The target, a polyketide cyclase from Actinomycetes: MTDGRRLAHSGFTLTRDYPAPAEHVRIVSTYDMWLDGTHLSTSVTSYGLVPLDRGTRLVHTEHGVFLDQFWADGPNRETGSRGNLELLAAHLLT

The starting binder, a 125-residue nanobody: QVQLQESGGGLVQAGGSLRLSCTTSGFTFFPTLVSWFRQAPGEEREFVGAILVGFGITDYADSVEGRFTISRDNAKNTFYLQMNSLKTEDTAVYYCARQDGGEVSFRSRSPPAVWGQGTQVTVSS

Computed backbone of the complex, before any changes:
């Protein structure tokens, strides 16, 4: 029985091309997630915007530490982040 | 600039089923809590259920556990409340709400929540 105090690392890098032009930009941040006073995870995230001949390449990298009963939630974070990049793409096509 | 819109409400007989939709526009900062609440006339707004996107976590009020299910379209900004085995007590205006940020609460988090306009569900006997 090792699950009550478990800790796991999870990371991913996602790449998505957008038609809108952008300057070469880098954003780095950290965030914590709390649910009803319980600490779920802490993450470091970055977004890099690289100009292309037509449009922009976004590179999103994130690493998280997931705690206790939430130790296995890293893949859900990646799936959600991938979906968010698709919503951004749909927004930019207008 | 966040907008929420519920749809799918209507009149249904007891024992029946209904699926509500909640669509949000704009970017969602991640992770995000999406919740359903309901309010009958003369009552306080009551928690129904919630899903924390970015985790595999849902929670439901005892009164709807086993009957209601929240789900998300895989690549969309649409969330569903599937209501089965409906009872007359389920009659209410149903609201979806969204909480963004690093600290969220399933059951009640008034500010800073964003709310939809609501959709009426009426269950007849």
């Amino acid at each position: 029985m090792t699950d009550g105090r478990r800790l796991a690392h999870s990371g991913f890098t996602l790449t998505r091309d957008y038609p809108a032009p952008a300057e070469h930009v880098r954003i780095v941040s950290t965030y914590d997630m709390w649910l009803d006073g319980t600490h779920l995870s802490t993450s470091v995230t970055s977004y890099g915007l690289v100009p292309l001949d037509r449009g922009t390449r976004l590179v999103h990298t994130e690493h998280g530490v997931f705690l206790d009963q939430f130790w296995a939630d890293g893949p859900n974070r990646e799936t959600g982040s991938r979906g968010n990049l698709e919503l951004l793409a749909a927004h930019l096509l207008t | 600039q966040v907008q929420l819109q519920e749809s799918g409400g209507g009149l249904v007989q007891a024992g029946g089923s209904l699926r509500l939709s909640c669509t949000t526009s704009g970017f969602t900062f991640f992770p995000t809590l999406v919740s359903w609440f309901r309010q009958a006339p003369g009552e306080e707004r009551e928690f129904v259920g919630a899903i924390l996107v970015g985790f595999g976590i849902t929670d439901y009020a005892d009164s709807v556990e086993g009957r209601f299910t929240i789900s998300r379209d895989n690549a969309k900004n649409t969330f569903y409340l599937q209501m089965n085995s409906l009872k007359t007590e389920d009659t209410a205006v149903y609201y979806c709400a969204r909480q963004d940020g690093g600290e969220v609460s399933f059951r009640s988090r008034s500010p800073p929540a964003v709310w939809g306009q609501g959709t009426q569900v009426t269950v007849s006997s």

The site combined target strands, including the stretch from Tyr31 to Leu35, with a helical surface bearing Asp73, Arg77, Asn84 and Leu87 and the loop residues Asp36 and Phe70. The binder's CDR1 and CDR2 bridged strand and helix, while CDR3 lay along target residues Trp34 to Asp36. Numbering is sequential along each chain and follows no antibody scheme. All structures and outcomes here came from prediction, and none was measured.

Carrying F30R/F106V, the nanobody was predicted to bind more strongly than the starting design. In CDR1, Phe30 had only grazed target Tyr31, whereas Arg30 lay against it, as arginine's long chain and flat charged tip often do with aromatic rings. In CDR3, Val106 preserved the phenylalanine's contact with target Leu35 and its backbone hydrogen bond to target Asp36. The contacts pointed to position 30, although the pairing left the credit unassigned. This mutant became the current lead.

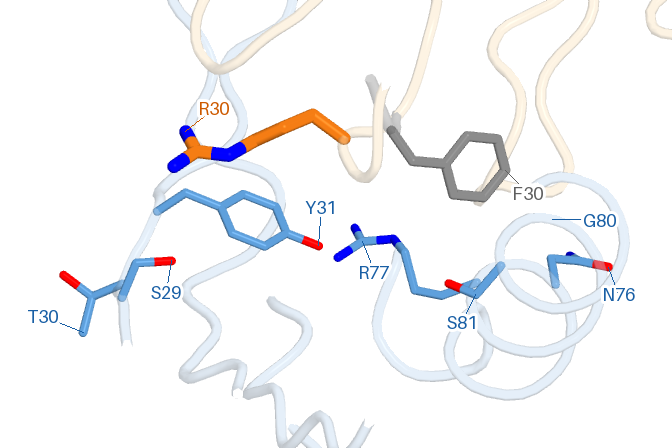
F30R near target Tyr31 and Arg77, with the old side chain gray, the new one orange and target residues blue. Only one of the repeated predictions is pictured each time, with dashes for its possible hydrogen bonds; some don't hold up in repeat predictions, and the text doesn't count them.

Next came P31Q/I57M, and the predicted call was greatly reduced binding. Pro31 in CDR1 had nestled among target Tyr31, Met33 and Arg77, and Ile57 in CDR2 had rested on target Phe70. The mutant could not be placed reliably, so its contacts were unknown. Exchanging two conformationally restricted, nonpolar residues for flexible ones, one of them polar, may have spoiled the fit. Neither swap was kept.

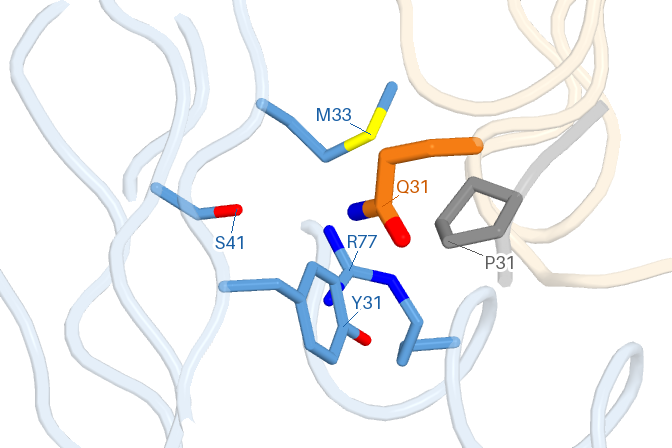
P31Q, with the mutant laid onto the earlier design's pose, beside target Tyr31, Met33 and Arg77.

The mutant with G102F/V104Y underperformed the current lead in modelled binding. Both CDR3 positions retained their backbone pairing with the target, and the rings added contacts, Phe102 with target Tyr31 and Met33, and Tyr104 with Met33. However, binder Arg30 left target Tyr31, and binder Ser105 lost its hydrogen bond to target Asp36. The rings perhaps competed for surface that CDR1 already used, and both were dropped.

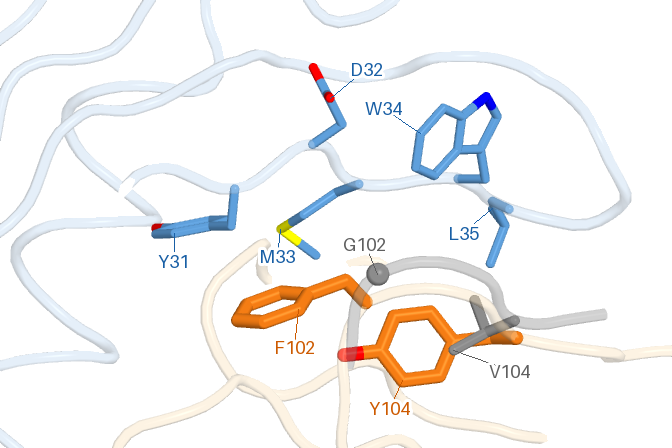
G102F/V104Y along target residues Tyr31 to Leu35.

With T32Y/V104L, the nanobody was expected to be a stronger binder than the current lead. Thr32 in CDR1 had made no lasting contact, while Tyr32 just reached target Asn84 and Leu87. Leu104 kept the backbone bonds to target Trp34 and Asp36 but shifted its side-chain contact from target Leu35 to Met33, a suitably nonpolar partner. Binder Ser105 again lost its hydrogen bond, which suggested that bond was dispensable. Both swaps were carried forward, their separate contributions unknown.

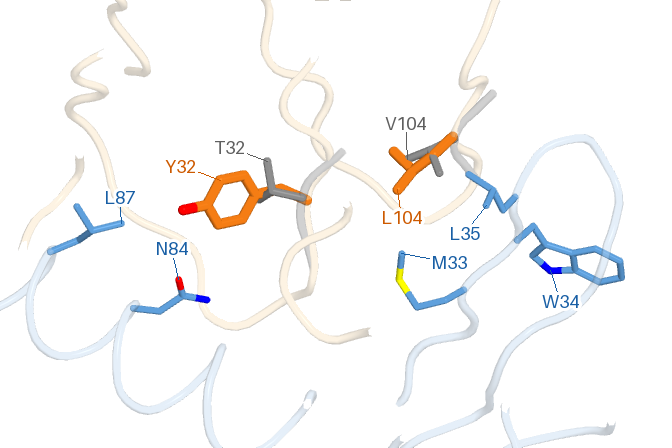
T32Y/V104L with target Met33, Leu35, Asn84 and Leu87.

For T28N/R30Y, the prediction was a large loss of binding. Asn28 in CDR1 maintained threonine's backbone bond to target Asn84. Arg30 had both leaned on target Tyr31 and hydrogen-bonded to the backbone of target Asp32, but Tyr30 merely brushed target Tyr31 and Asn84. Binder Ile57 also parted from target Leu35. Losing arginine's interactions was a plausible cause, though Asn28 could have shared the blame. The current lead stood.

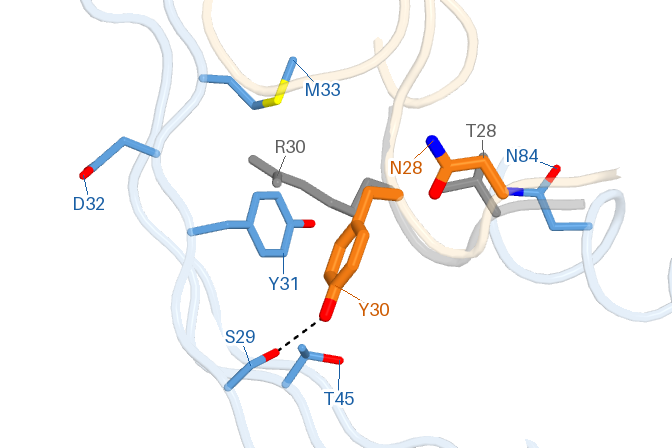
T28N/R30Y near target Tyr31, Asp32 and Asn84.

The mutant bearing Y32L/F55W fell far below the current lead in predicted binding. Tyr32 had touched the target only lightly, but Phe55 in CDR2 had been surrounded by target Met33, Leu40, Ser41, Phe66, Phe70, Asp73 and Arg77. No dependable arrangement of the complex emerged. Tryptophan may have been too large for this mostly hydrophobic pocket, but it was not tested alone, and the pair was discarded.

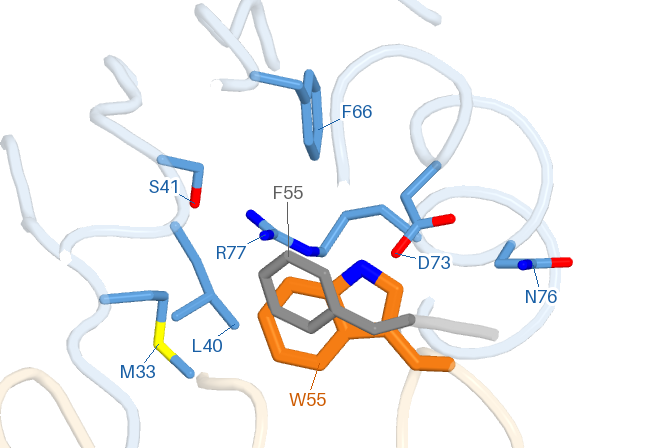
F55W among target Met33, Leu40, Phe66, Asp73 and Arg77.

Carrying T28S, the nanobody was predicted to be a much weaker binder than the current lead. The backbone hydrogen bond from Thr28 to target Asn84 gave way to a glancing contact. Serine lacks only a methyl group, so threonine's branched shape may have helped seat this part of CDR1. Thr28 stayed.

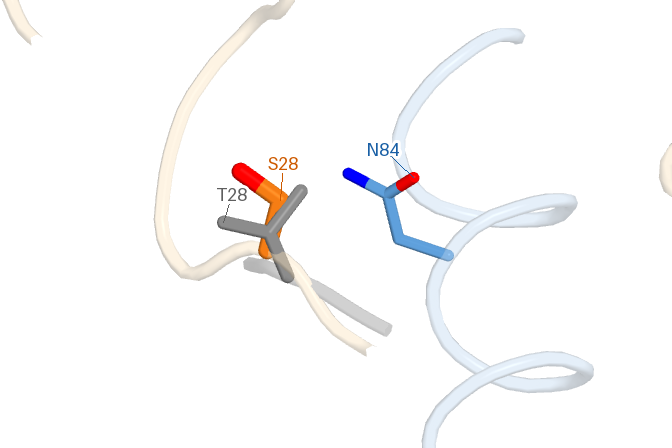
T28S beside target Asn84.

The computed call on F29I/E103D was reduced binding. Phe29 in CDR1 had touched target Tyr47 and Leu88, and Ile29 kept the former while trading the latter for target His60. In CDR3, Glu103 had lain against target Trp34, which Asp103, with the same charge and one less methylene, scarcely reached. Either smaller side chain could have covered its surface less well, and neither was retained.

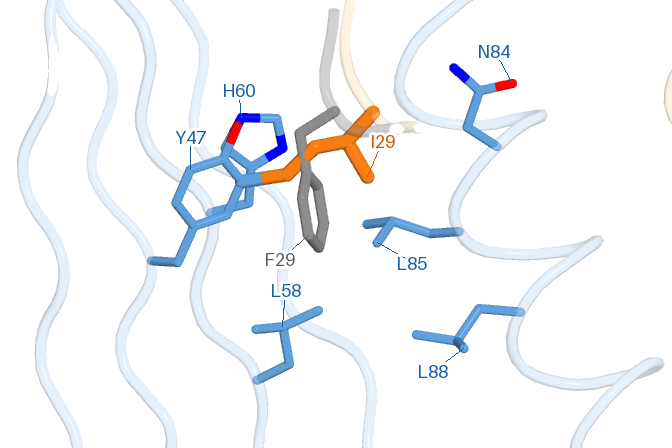
F29I near target Tyr47, His60 and Leu88.

The G102W/E103Q mutant trailed the current lead by a wide margin in modelled binding. Gln103 still rested on target Trp34, and Trp102 kept glycine's backbone bond while spreading over target Tyr31 and Met33. Meanwhile, binder Arg30 and Pro31 both lost target Tyr31, and Pro31 also lost target Arg77. As with Phe102, a ring here appeared to displace CDR1. The swaps were set aside.

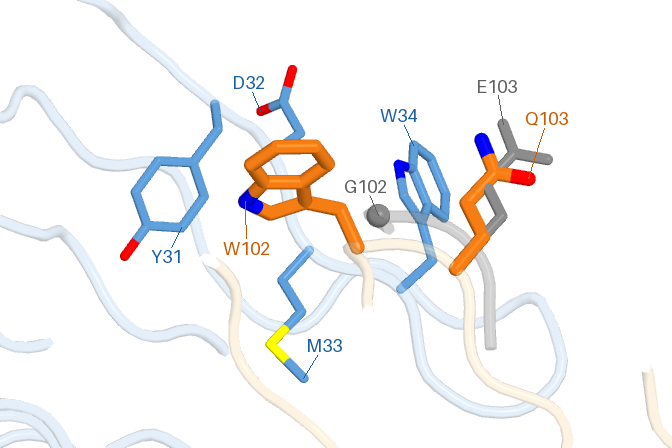
G102W/E103Q along target residues Tyr31 to Trp34.

With G102H alone, the nanobody was expected to bind more weakly than the current lead. His102 preserved the backbone bond to target Trp34 and gained no packing of its own, while binder Phe27 picked up target Asn84. These contacts did not explain the loss. Since every mutant with a ring at 102 had fared worse, glycine's small size or backbone freedom probably mattered, and it remained.

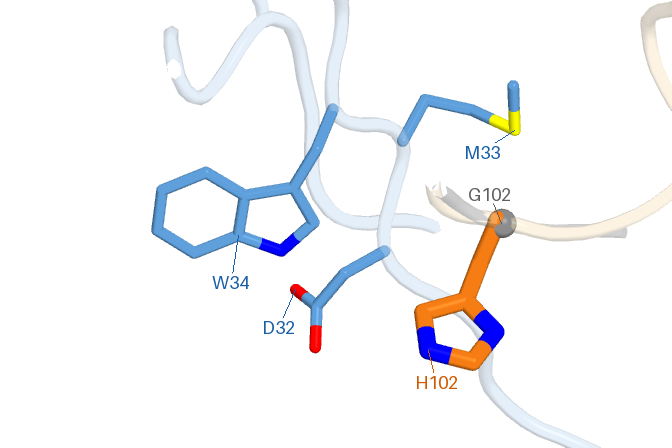
G102H beside target Asp32, Met33 and Trp34.

Next was V106L, and the predicted call was enhanced binding. Like valine, Leu106 met target Leu35 and bonded through its backbone to target Asp36, though it no longer pressed against that aspartate. The gains appeared in CDR1, where Phe27 met target Asn84, the backbone of Arg30 bonded to the same residue, and Tyr32 settled onto target Leu87. The longer aliphatic side chain may have adjusted how the whole nanobody sat. This mutant became the current lead.

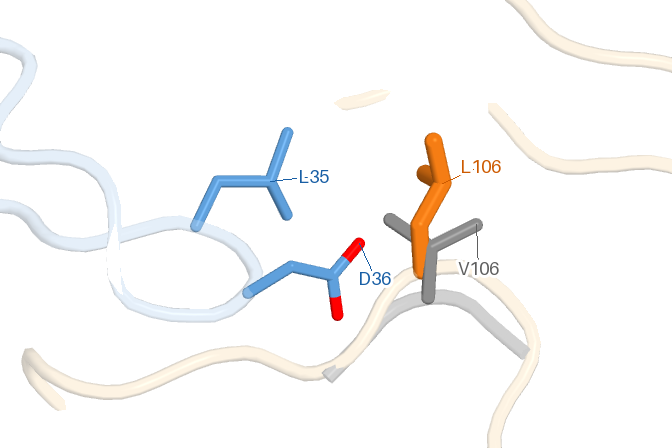
V106L beside target Leu35 and Asp36.

The mutant with Y32L alone underperformed the current lead in predicted binding. Leu32 gave up tyrosine's contact with target Leu87 and only skimmed target Asn84, while binder Arg30 lost its bond to the backbone of target Asp32. Tyrosine's reach apparently counted for more than hydrophobicity, and it was kept. The loss was milder than with Y32L/F55W, which cast suspicion on Trp55, although the backgrounds differed.

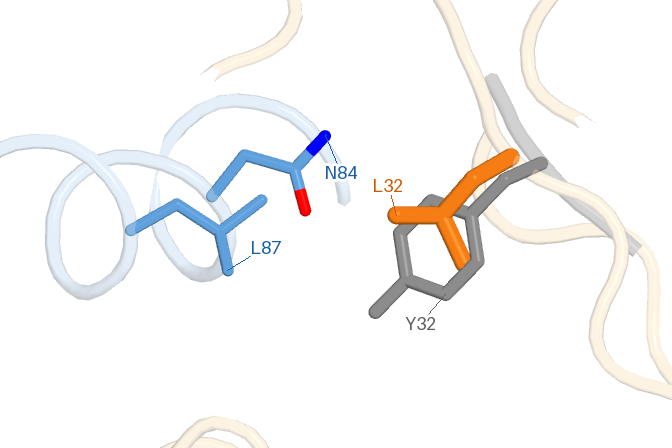
Y32L near target Asn84 and Leu87.

Carrying G56Y, the nanobody was modelled as a far weaker binder than the current lead. Gly56 in CDR2 had made a backbone hydrogen bond to target Asp73. Tyr56 lay against target Asp73 and Asn76 without that bond, and the links from binder Arg30 to target Asn84 and from binder Tyr32 to target Leu87 disappeared. Added bulk at one end of the helical surface seemingly loosened the other end, so glycine stayed.

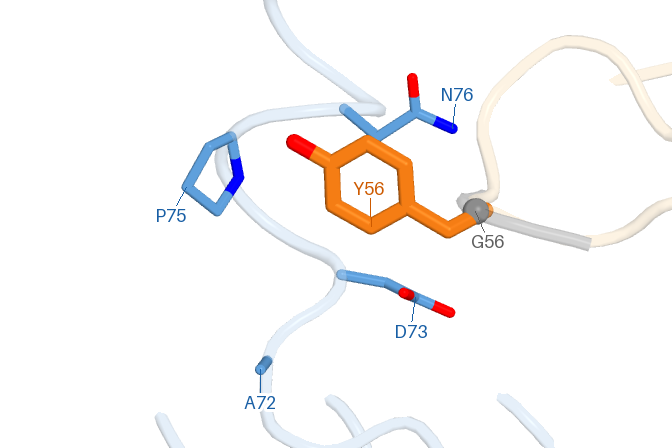
G56Y beside target Asp73 and Asn76.

For L104K, the prediction was reduced binding. Leu104 had covered target Met33 while its backbone paired with target Trp34 and Asp36. Lys104 held no consistent contact at all, and binder Arg30 lost its bond to target Asp32. A charged group is costly to strip of water, which may explain why lysine did not settle on this nonpolar patch. Leucine was retained.

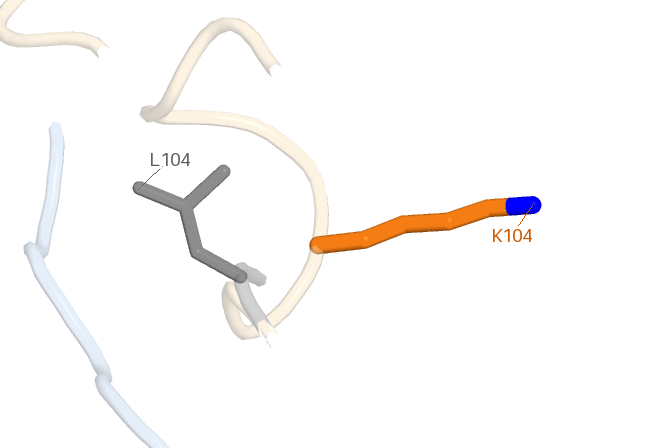
L104K, with the old binder laid onto the new pose and no target residue near enough to be drawn.

The L106W mutant fell short of the current lead in computed binding. Trp106 made the same contact with target Leu35 and the same backbone bond to target Asp36, so the contacts offered no explanation. The larger ring found no additional partner, and the swap was not adopted.

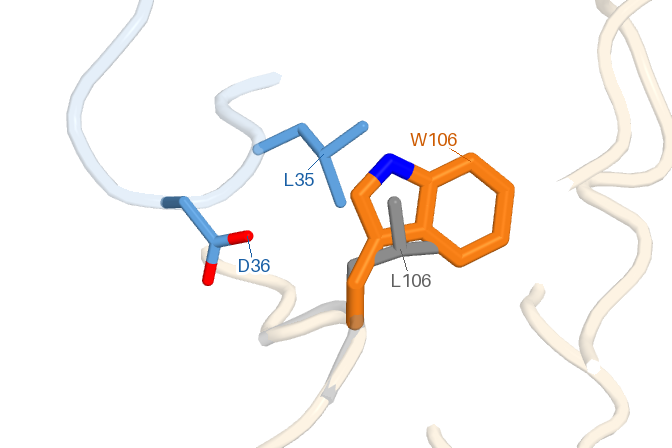
L106W beside target Leu35 and Asp36.

With R30F/L106F, which restored two starting residues, the nanobody was predicted to bind much more weakly than the current lead. Phe30 still lay against target Tyr31 but lacked arginine's hydrogen bonds to target Asp32 and Asn84, while Phe106 reproduced leucine's contacts. Binder Phe55 lost target Phe70, and the return of the bond from binder Ser105 to target Asp36 did not compensate. Either swap could have contributed, and both were dropped.

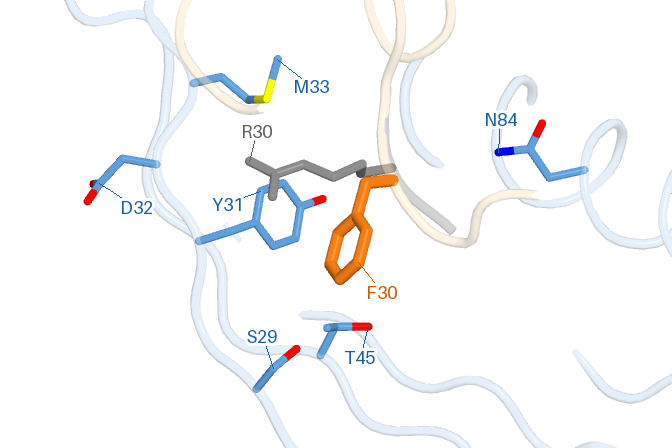
R30F near target Tyr31, Asp32 and Asn84.

The predicted call on R30E was sharply reduced binding. Glu30 also stayed against target Tyr31 and lost both hydrogen bonds. Its carboxylate cannot donate a hydrogen bond to a backbone carbonyl and may have been repelled by target Asp32. Binder Phe29 gained target Leu85 but lost its bond to target Tyr47, and binder Tyr32 and Phe55 lost target Leu87 and Phe70, respectively. Contact with Tyr31 alone seemed insufficient, and Arg30 remained.

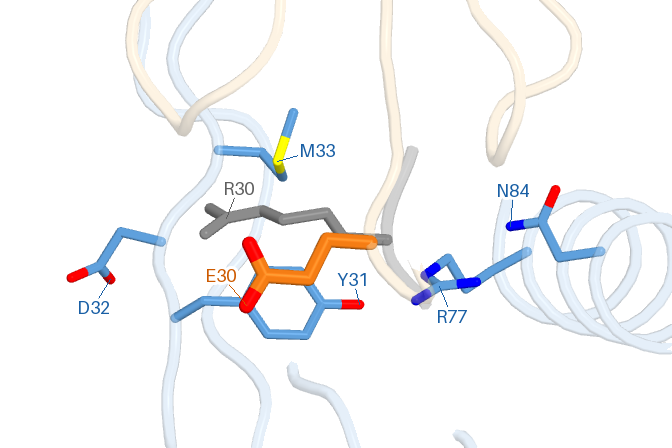
R30E near target Tyr31, Asp32, Arg77 and Asn84.

The mutant bearing T28Y/G56T underperformed the current lead in modelled binding. Tyr28 kept the backbone bond to target Asn84, and Thr56 kept glycine's bond while adding side-chain hydrogen bonds to target Asp73 and Asn76. Yet binder Gly54 lost its backbone pairing with target Arg77, and, as with G56Y, binder Arg30 and Tyr32 let go of target Asn84 and Leu87. That resemblance implicated a side chain at 56 without clearing Tyr28. Neither swap was kept.

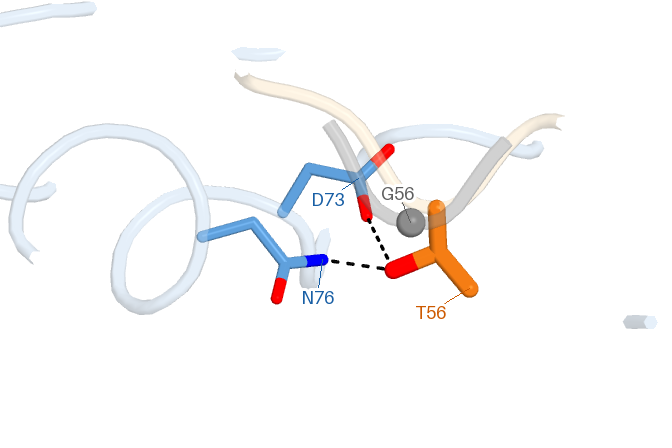
G56T beside target Asp73 and Asn76.

The best design overall carried F30R/T32Y/V104L/F106L relative to the start. It was predicted to bind far better than the starting nanobody, with a confidently modelled interface.

Its sequence: QVQLQESGGGLVQAGGSLRLSCTTSGFTFRPYLVSWFRQAPGEEREFVGAILVGFGITDYADSVEGRFTISRDNAKNTFYLQMNSLKTEDTAVYYCARQDGGELSLRSRSPPAVWGQGTQVTVSS

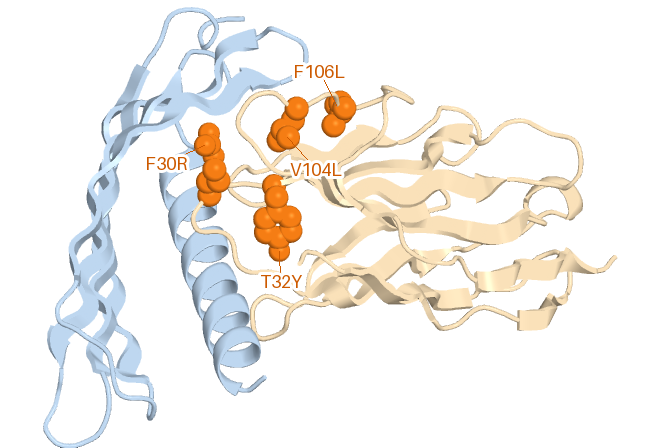
The whole final complex, with the target pale blue, the binder pale orange and side chains that differ from the start as orange spheres.

Taken together, the predictions favored a binder that held strand and helix at once. In CDR1, that meant arginine at 30, able both to lie against target Tyr31 and to hydrogen-bond to the target backbone, along with threonine at 28 and a tyrosine at 32 long enough to reach target Leu87. Binder Phe29, Pro31, Ile57 and the pocket-filling Phe55 supplied nonpolar packing, although each was changed only in a pair. In CDR3, the predictions favored backbone pairing with target Trp34 and Asp36, supported by leucines at 104 and 106 against target Met33 and Leu35.

They disfavored replacing the binder's glycines at 56 and 102 with larger residues, putting an acid at 30 or lysine at 104, and enlarging 106 to an aromatic ring. Several mutants gained local contacts while losing established ones elsewhere, so the swaps to avoid included those that improved one loop's fit at another loop's expense.